Reshaping a nanobody against a bacterial plasmid stabilization protein

Our target, a bacterial plasmid stabilization system protein or one domain of it, has this sequence: MTFKDVYILKDAVNDLEDGKIFYDQQELGVGDYFWDSVLADMESLMIHAGIHKKSNALHQMLAKRFPYVIYYEIKNDIVYVVAVLPMRRNPVWIIKKLEERS

The binder is a nanobody, and it starts as: QVQLVESGGGSVQAGGSLRLSCAASGVTGRIAEMGWFRQAPGKQREFVAAIPWEIGFGYYADSVKGRFTITRDNAKNTMYLQMDSLKPEDTAVYYCNAIIYYSDSDYYEYWGQGTQVTVSS

Folding the sequences together gives this model.
């Protein structure tokens, strides 16, 4: 299955920026690696979208190299990335965050 | 079956150092991240440090930044926690934790049995 495009919504871009800042604080340059790695994971959705489990009306794909979850939805053969959130956050916090973006 | 085995715990005077190890065995998936949590008597388990496995640069709770260093040996599936400038507040059972991926959507979190660290004033 091939999709028309993958769009990263503004809130998900902000999530990527937060993650970049977080990892650069640990080791300079790791934030760029985080950003590039998660973007590459999102690019795979051009082919693989829709196969991932669904919860809270969103599909969830695990980022390959970082302990993050990529939340996305599909509309008219276009993939929309809604959130990119760390796995180790409180589940209630994650649900609240996702609800704020619906 | 995945097993996480901690070692290196013990007793030390304040200002001293300890080095914890955690070896993962029986891993058939892909380790995404390993980490250390701790639990003092009467308190909830709290995050200490973690290391994303492929990139190998750790991150830390604010209370241990600058004093603790997490590293890993990818070939041995083993992570380490170097604990320097220890304080009585660091006294706790330290637990090894691993997140292991089995697909693009499936992961499991595993816990070790814990190792005691005691810091005397």
């Amino acid at each position: 299955m091939t999709f028309k495009d993958v769009y990263i919504l503004k809130d998900a871009v902000n999530d990527l920026e937060d993650g970049k800042i977080f990892y650069d604080q640990q080791e300079l340059g790791v934030g760029d690696y985080f950003w590039d790695s998660v973007l590459a994971d999102m690019e795979s959705l051009m082919i693989h979208a829709g196969i991932h489990k669904k919860s809270n009306a969103l599909h969830q794909m695990l980022a390959k190299r970082f302990p993050y979850v990529i939340y996305y939805e599909i509309k008219n053969d276009i993939v929309y990335v809604v959130a990119v959130l760390p796995m180790r956050r409180n589940p209630v916090w994650i649900i609240k965050k996702l609800e704020e973006r619906s | 079956q995945v097993q996480l085995v901690e070692s290196g715990g013990g007793s030390v005077q304040a200002g001293g150092s300890l080095r914890l190890s955690c070896a993962a065995s029986g891993v058939t998936g892909r380790i995404a991240e390993m980490g250390w949590f701790r639990q003092a008597p009467g308190k909830q388990r709290e995050f200490v440090a973690a290391i994303p496995w492929e990139i190998g640069f750790g991150y830390y709770a604010d209370s241990v930044k600058g004093r603790f260093t997490i590293t890993r040996d990818n070939a041995k599936n083993t992570m380490y926690l170097q604990m320097d400038s220890l304080k009585p507040e660091d006294t706790a059972v330290y637990y090894c934790n691993a997140i292991i991926y089995y697909s693009d959507s499936d992961y499991y979190e595993y816990w070790g049995q814990g190792t005691q660290v005691t810091v005397s004033s």

Let's look at the site, numbering each chain sequentially rather than by an antibody scheme. The binder's CDR2 lies against target helices carrying Phe22, Val30 and Tyr33. CDR1 and CDR3 reach the target's stretch from Gln60 to Pro67 and a loop bearing Met87 and Arg88. All structures and binding effects here are computed, and only experiments could confirm them. We compare each candidate with the best so far, the working design.

We begin in CDR3 with Y101E, which ranks higher. The tyrosine lay against target Leu62, Lys64 and Met87 and hydrogen-bonded to the backbone of Ala63 and Phe66. Glutamate keeps only the Leu62 and Met87 contacts, but binder Asp106 gains a salt bridge to target Lys53, and binder Tyr107 reaches target Val69. Perhaps the smaller, acidic residue lets the loop settle better on this basic surface. We carry Y101E forward.

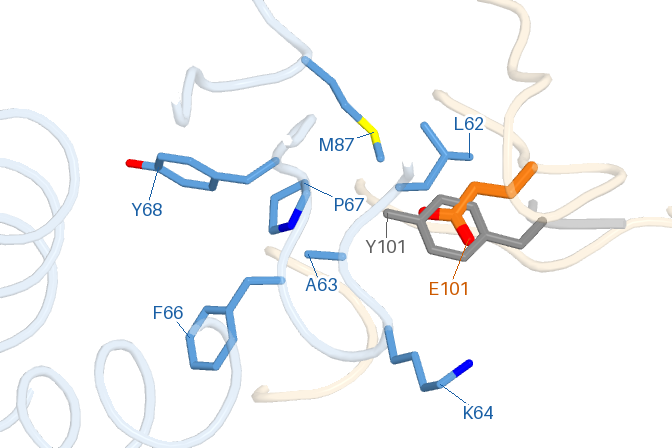
Y101E near target Leu62, Lys64 and Met87, with the old side chain gray, the new one orange and target residues blue. Here and below, any dashes link polar atoms that lie close in one sampled model; only those that persist from model to model count as bonds in the text.

With E109Q, the ranking stays about the same. The glutamate formed a salt bridge with target Arg88, whereas neutral glutamine only grazes Arg88 and Met87. That bridge seems dispensable, possibly because binder Glu33 also pairs with the arginine. The working design stays.

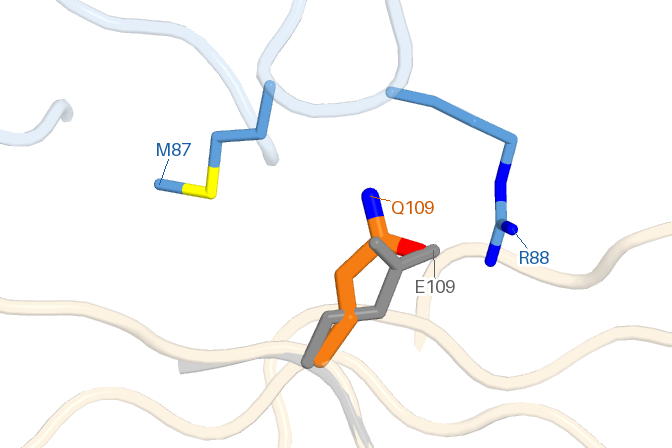
E109Q beside target Met87 and Arg88.

The next candidate combines I55M, I99V and D104G, and it ranks far lower. Met55 keeps target Tyr33 and Phe66 but loses Tyr23. The shorter Val99 holds target Met87 without reaching Arg88, and Gly104 gives up a backbone hydrogen bond with target Leu62. The interface loosens in several places, so we can't blame any one substitution.

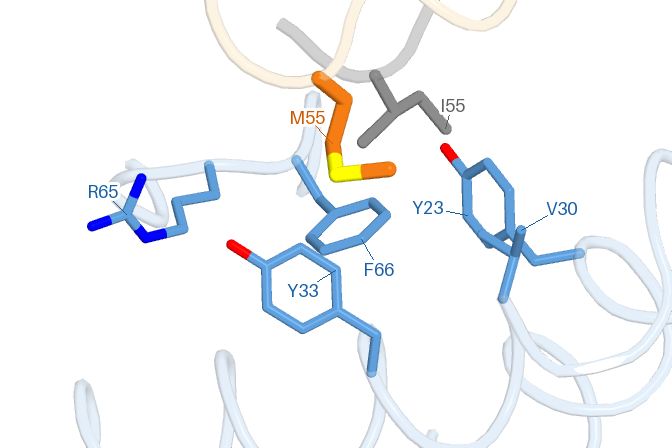
I55M among target Tyr23, Tyr33 and Phe66.

Pairing E33A with S105Y makes binding far less likely, by the model, and no reliable pose emerges. Glu33 had touched target Pro67 and paired with Arg88, which alanine has no charge to do. Ser105 had fitted against target His52 and Lys53, hydrogen-bonding to the backbone of Lys53 and Gln60, where tyrosine may be too bulky. Either could be responsible.

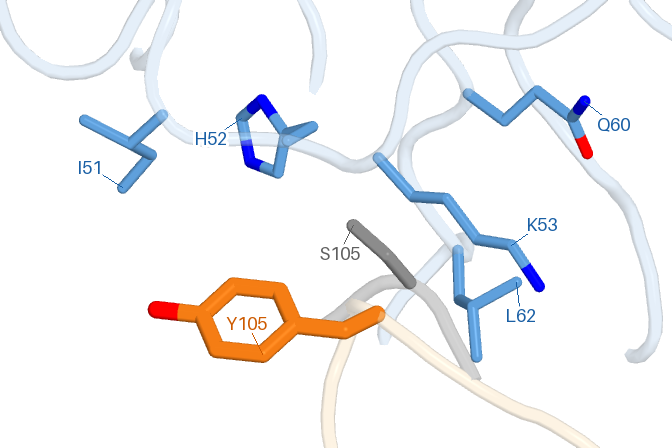
S105Y near target His52, Lys53 and Gln60, with the variant laid onto the earlier design's pose.

N97R leaves the ranking essentially unchanged. Asparagine hydrogen-bonded to target Arg88, and the new arginine, of like charge, hardly meets it. Arg88 also loses its salt bridge to binder Glu33 and its contacts with binder Phe37 and Ile99, while finding binder Tyr59. The contacts don't explain why so much rearrangement costs so little. We keep Asn97.

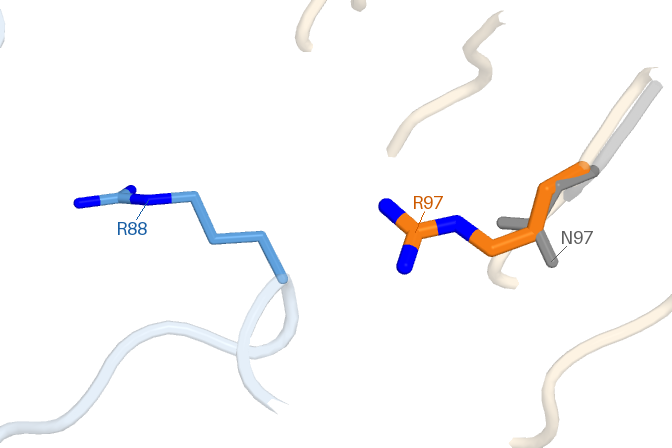
N97R beside target Arg88.

D104N also ranks about level with the working design. The backbone hydrogen bond from position 104 to target Leu62 disappears, and the asparagine just brushes target Ile51 and Lys53. Binder Ser105 lets go of Lys53 too. Apparently neither this charge nor that backbone bond is essential, and we leave Asp104 in place.

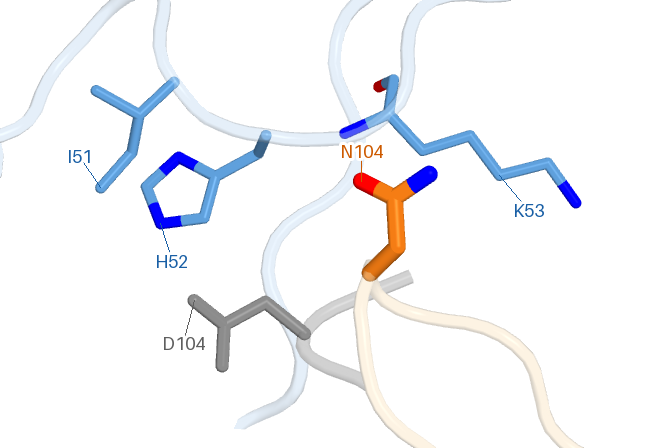
D104N near target Ile51, His52 and Lys53, with the old binder laid onto the new pose.

Now take N97Q with S103L, which ranks far lower. Glutamine preserves the hydrogen bond to target Arg88. Ser103 only skimmed target Leu62, and leucine finds no lasting partner. The losses appear nearby, as binder Glu101 leaves target Met87 and binder residues 104 and 105 lose hydrogen bonds to the target backbone. One substitution or both may be shifting CDR3.

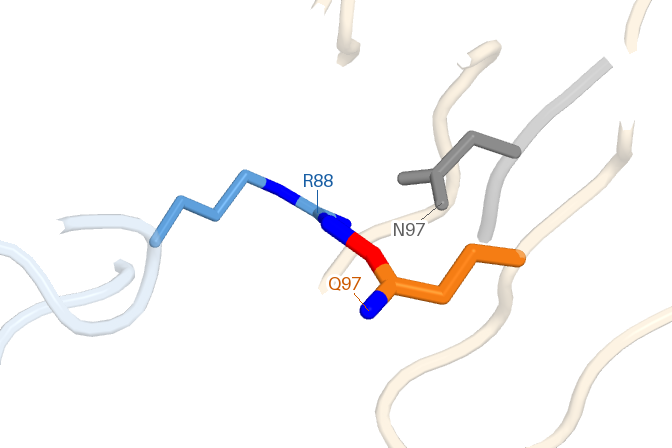
N97Q beside target Arg88.

A32H together with Y107W is much less likely to bind, by the model. Ala32 touched only target Met87, while histidine reaches Leu62, Phe66 and Pro67 and hydrogen-bonds to the backbone of Ala63 and Phe66. Tryptophan adds target Lys53 to the tyrosine's Leu62, Val69 and Met87. Yet binder Glu101 loses Met87, and binder Ser105 loses its bonds to the target backbone. The larger rings seem to win contacts at their neighbors' expense.

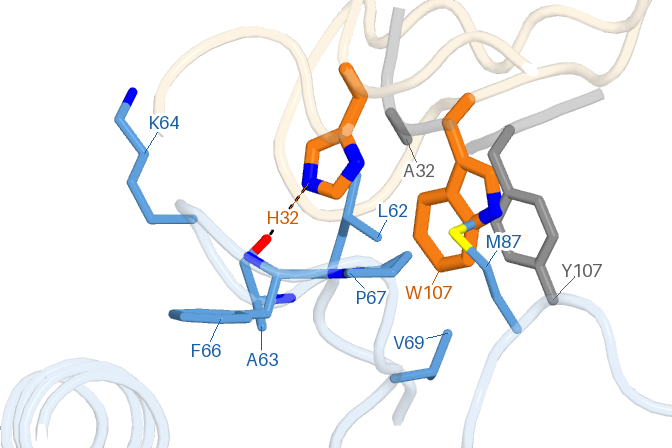
A32H and Y107W around target Leu62, Phe66, Pro67, Val69 and Met87.

For R30L with S103T, the ranking hardly moves. Leucine cannot make the arginine's hydrogen bond to the backbone of target Lys64 and has no stable contact. Threonine, like serine, merely skims target Leu62. The Lys64 bond looks optional, and neither substitution is kept.

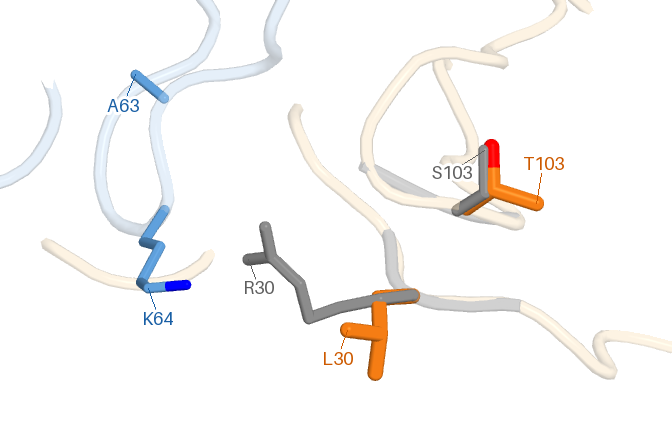
R30L and S103T, with target Ala63 and Lys64.

The combination of R30K, S105D and E109K ranks higher. Lys30 keeps the bond to target Lys64. Asp105 stays against target His52 and bonded to Gln60, though it loses Lys53. Lys109 trades the salt bridge with target Arg88 for hydrogen bonds to the backbone of Met87, Arg88 and Arg89, while lying along Arg88. Backbone carbonyls are good partners for a lysine's amine, even in a positively charged loop. That may explain the gain, though it isn't isolated. All three enter the working design.

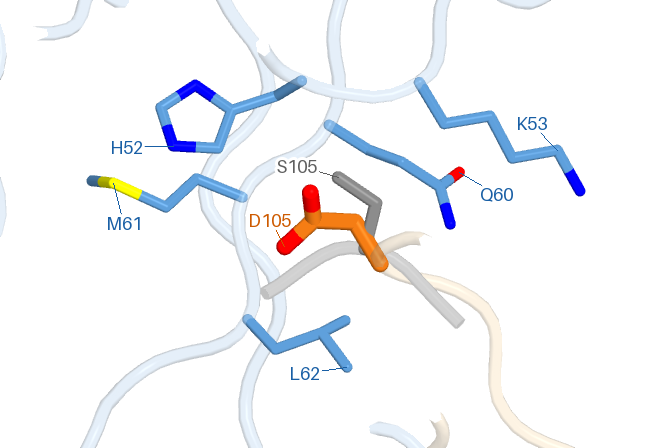
S105D near target His52, Lys53 and Gln60.

When we try N97R with K109Q, the candidate ranks far lower and has no dependable pose. It gives up both Asn97's hydrogen bond to target Arg88 and Lys109's hold on that loop's backbone. Arg97 and Gln109 were each tolerated separately in the previous working design. Perhaps the loop can spare one of these partners but not both.

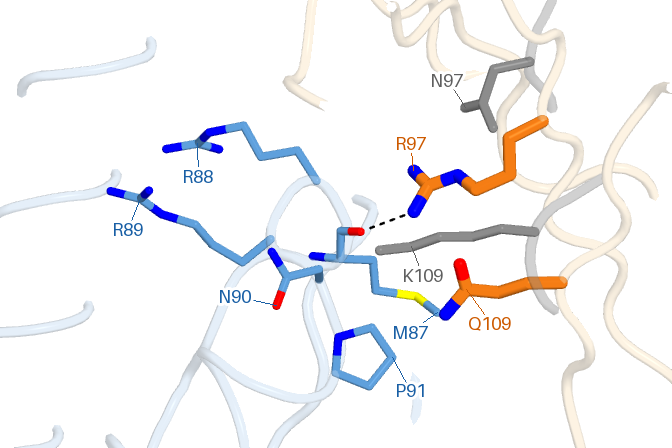
N97R and K109Q beside the target loop from Met87 to Pro91.

Reverting with K30R makes no real difference to the ranking. Arginine and lysine both donate a hydrogen bond to the backbone of target Lys64. This suggests that the earlier three-way gain came from position 105, 109 or both. Lys30 stays.

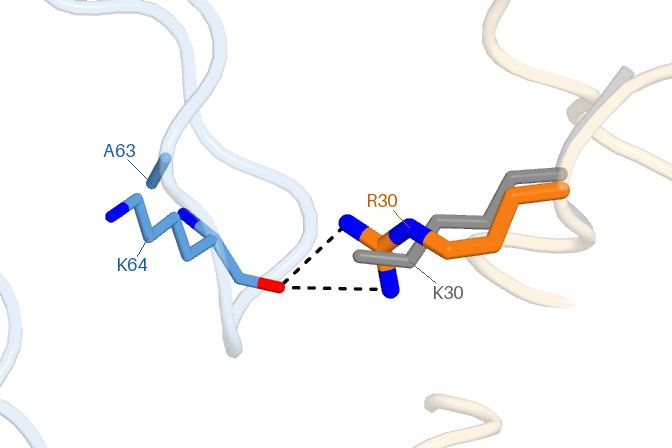
K30R beside target Ala63 and Lys64.

With A32I and I55E, the model finds binding far less likely and cannot place the binder with confidence. Ala32 sat at the fringe of target Pro67 and Met87, where branched isoleucine may not fit. Ile55 rested against target Tyr33 and Phe66, an aromatic surface poorly suited to a charged glutamate. Both explanations are plausible, and this candidate can't separate them.

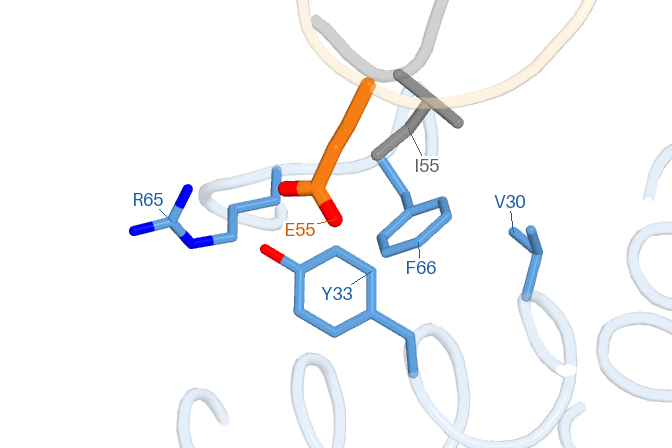
I55E near target Tyr33 and Phe66, with the variant laid onto the earlier design's pose.

Next come E54R, I99V and D104S, which together rank far lower. Arg54 forfeits the salt bridge with target Arg65, putting like charges together, though it bonds to the backbone of Lys64. Val99 again falls short of target Arg88, and binder Lys109 loses its bond to that residue's backbone. Ser104 restores the backbone bond with target Leu62, evidently without making up for the rest. I99V has now appeared in two large drops, but never alone.

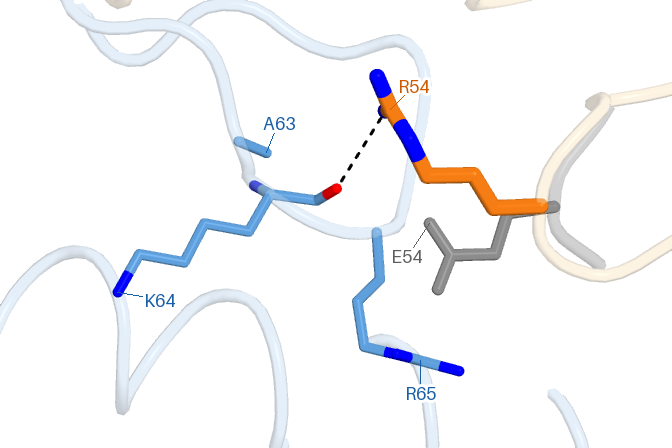
E54R beside target Lys64 and Arg65.

G35A with P52I is more likely to bind, by the model. Alanine, like the glycine, is scarcely in touch with target Arg88. Pro52 met only target Pro67, whereas isoleucine also reaches Tyr23 and Phe66, as we might expect of a hydrophobic side chain beside aromatic rings. Binder Asp105 regains target Lys53, and binder Glu54 loses its salt bridge to target Arg65. The contacts point toward Ile52, though Ala35 could help by steadying the fold. We carry both forward.

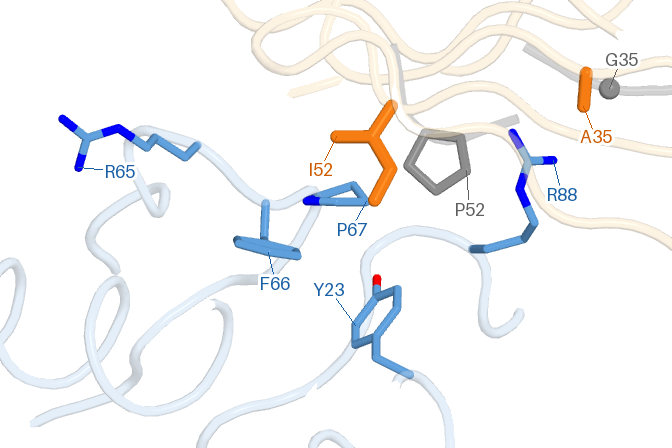
G35A and P52I, with target Tyr23, Phe66, Pro67 and Arg88.

E33L, on its own, ranks far lower and yields no trustworthy pose. Glutamate lay against target Pro67 and formed a salt bridge with Arg88, and leucine offers similar bulk without the charge. The acid seems to matter here, although the earlier tolerance of N97R warns us that the salt bridge may not be the whole explanation.

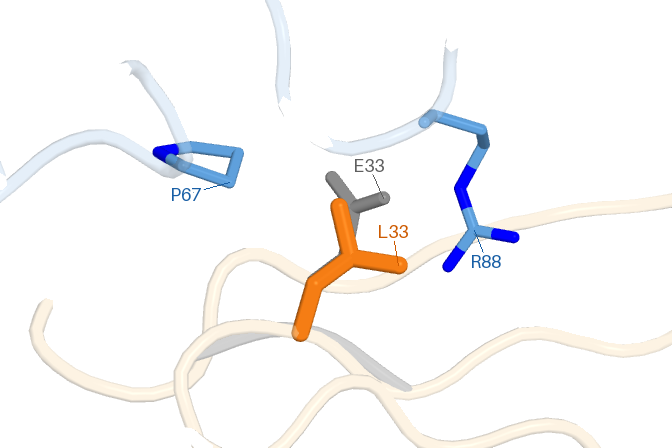
E33L near target Pro67 and Arg88, with the variant laid onto the earlier design's pose.

A candidate carrying K30Q, A32F and Y59Q lands far lower in the ranking. Gln30 loses the bond to target Lys64, while Gln59 still meets target Phe22 and Gln26, without a ring. Phe32 spreads across target Lys64 to Pro67 and Met87, but binder Glu101 loses Met87 and binder Asp105 loses its bond to target Gln60. This echoes His32, and suggests that bulk here displaces CDR3, though other substitutions always came with it.

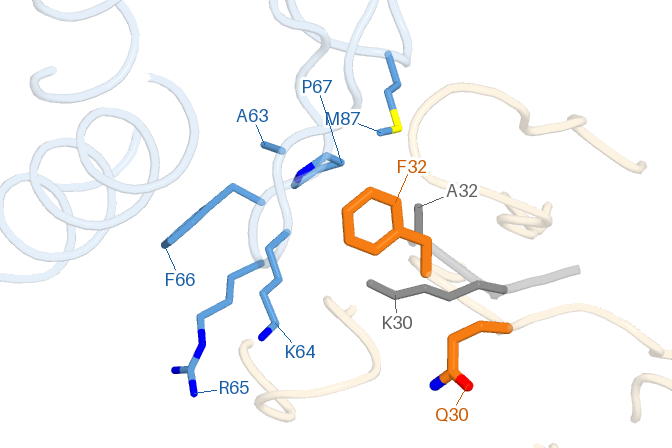
K30Q and A32F along target Lys64 to Pro67 and Met87.

I99K ranks lower. Lysine touches target Met87 and Arg88 just as isoleucine did, but Arg88 loses its salt bridge with binder Glu33 and its hydrogen bond with binder Asn97. The bridge from binder Glu54 to target Arg65 returns, apparently without compensating. A positive charge this close probably disturbs the arginine's other partnerships.

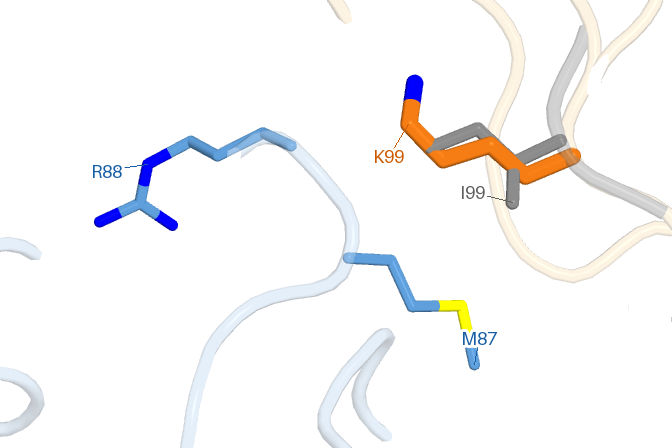
I99K beside target Met87 and Arg88.

Combining E33D, D105F and Y107R makes binding much less likely, by the model, and the binder adopts a different pose. Asp33 pairs with target Arg65 instead of Arg88. Phe105 leaves target His52, Lys53 and Gln60 for Leu62. Arg107 leaves target Val69 and Met87 for Leu62, Ala63 and Lys64. With the whole binder shifted, we can't assign the loss to one position.

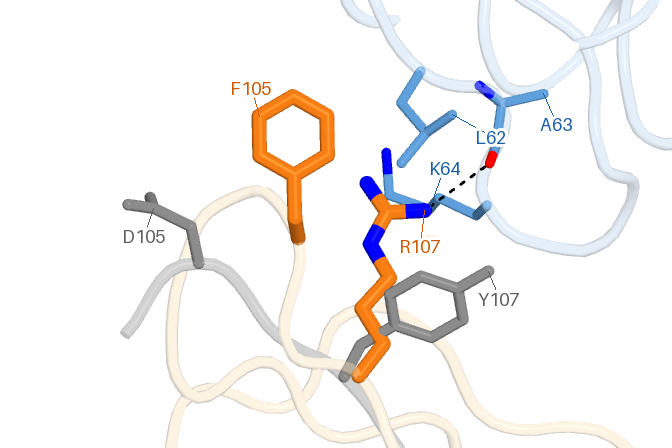
D105F and Y107R near target Leu62, Ala63 and Lys64, with the old binder laid onto the new pose.

The best design overall therefore carries R30K, G35A, P52I, Y101E, S105D and E109K. It ranks far higher than the start, and its interface is predicted with confidence. Its sequence is: QVQLVESGGGSVQAGGSLRLSCAASGVTGKIAEMAWFRQAPGKQREFVAAIIWEIGFGYYADSVKGRFTITRDNAKNTMYLQMDSLKPEDTAVYYCNAIIEYSDDDYYKYWGQGTQVTVSS

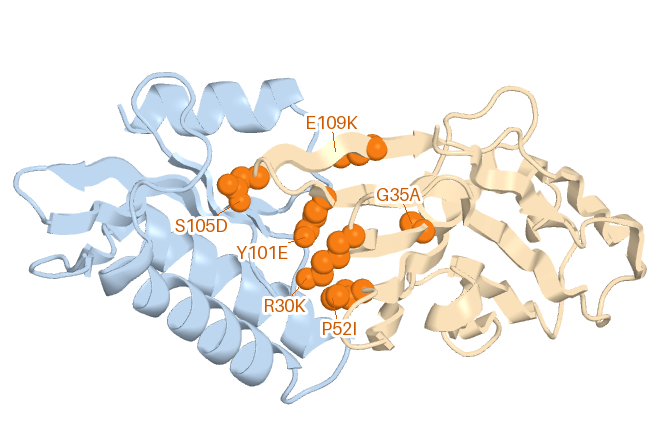
The final complex, with the target pale blue, the binder pale orange and side chains that differ from the start as orange spheres.

So what does this target want? Around its Met87 and Arg88, the predictions favor glutamate at binder position 33, asparagine at 97, hydrophobic isoleucine at 99 and a lysine at 109 that reaches the loop's backbone. Against the target's Tyr23, Tyr33, Phe66 and Pro67, they favor isoleucines at binder positions 52 and 55, with the binder's aromatic Phe57 and Tyr59 covering the neighboring helix.

Along CDR3, they favor glutamate over tyrosine at 101, a small polar or acidic residue at 105, Asp106 paired with target Lys53, and Tyr107 against target Val69 and Met87. Binder positions 30 and 104 look more forgiving.

The clearest things to avoid, by the model, are leucine in place of Glu33 and lysine in place of Ile99. Combined substitutions also argue, less directly, against bulk at binder positions 32 and 105, charge at 55, shortening 99, and replacing Asn97 and Lys109 together. Extra contacts at one residue are a poor guide unless its neighbors keep their hold on the target.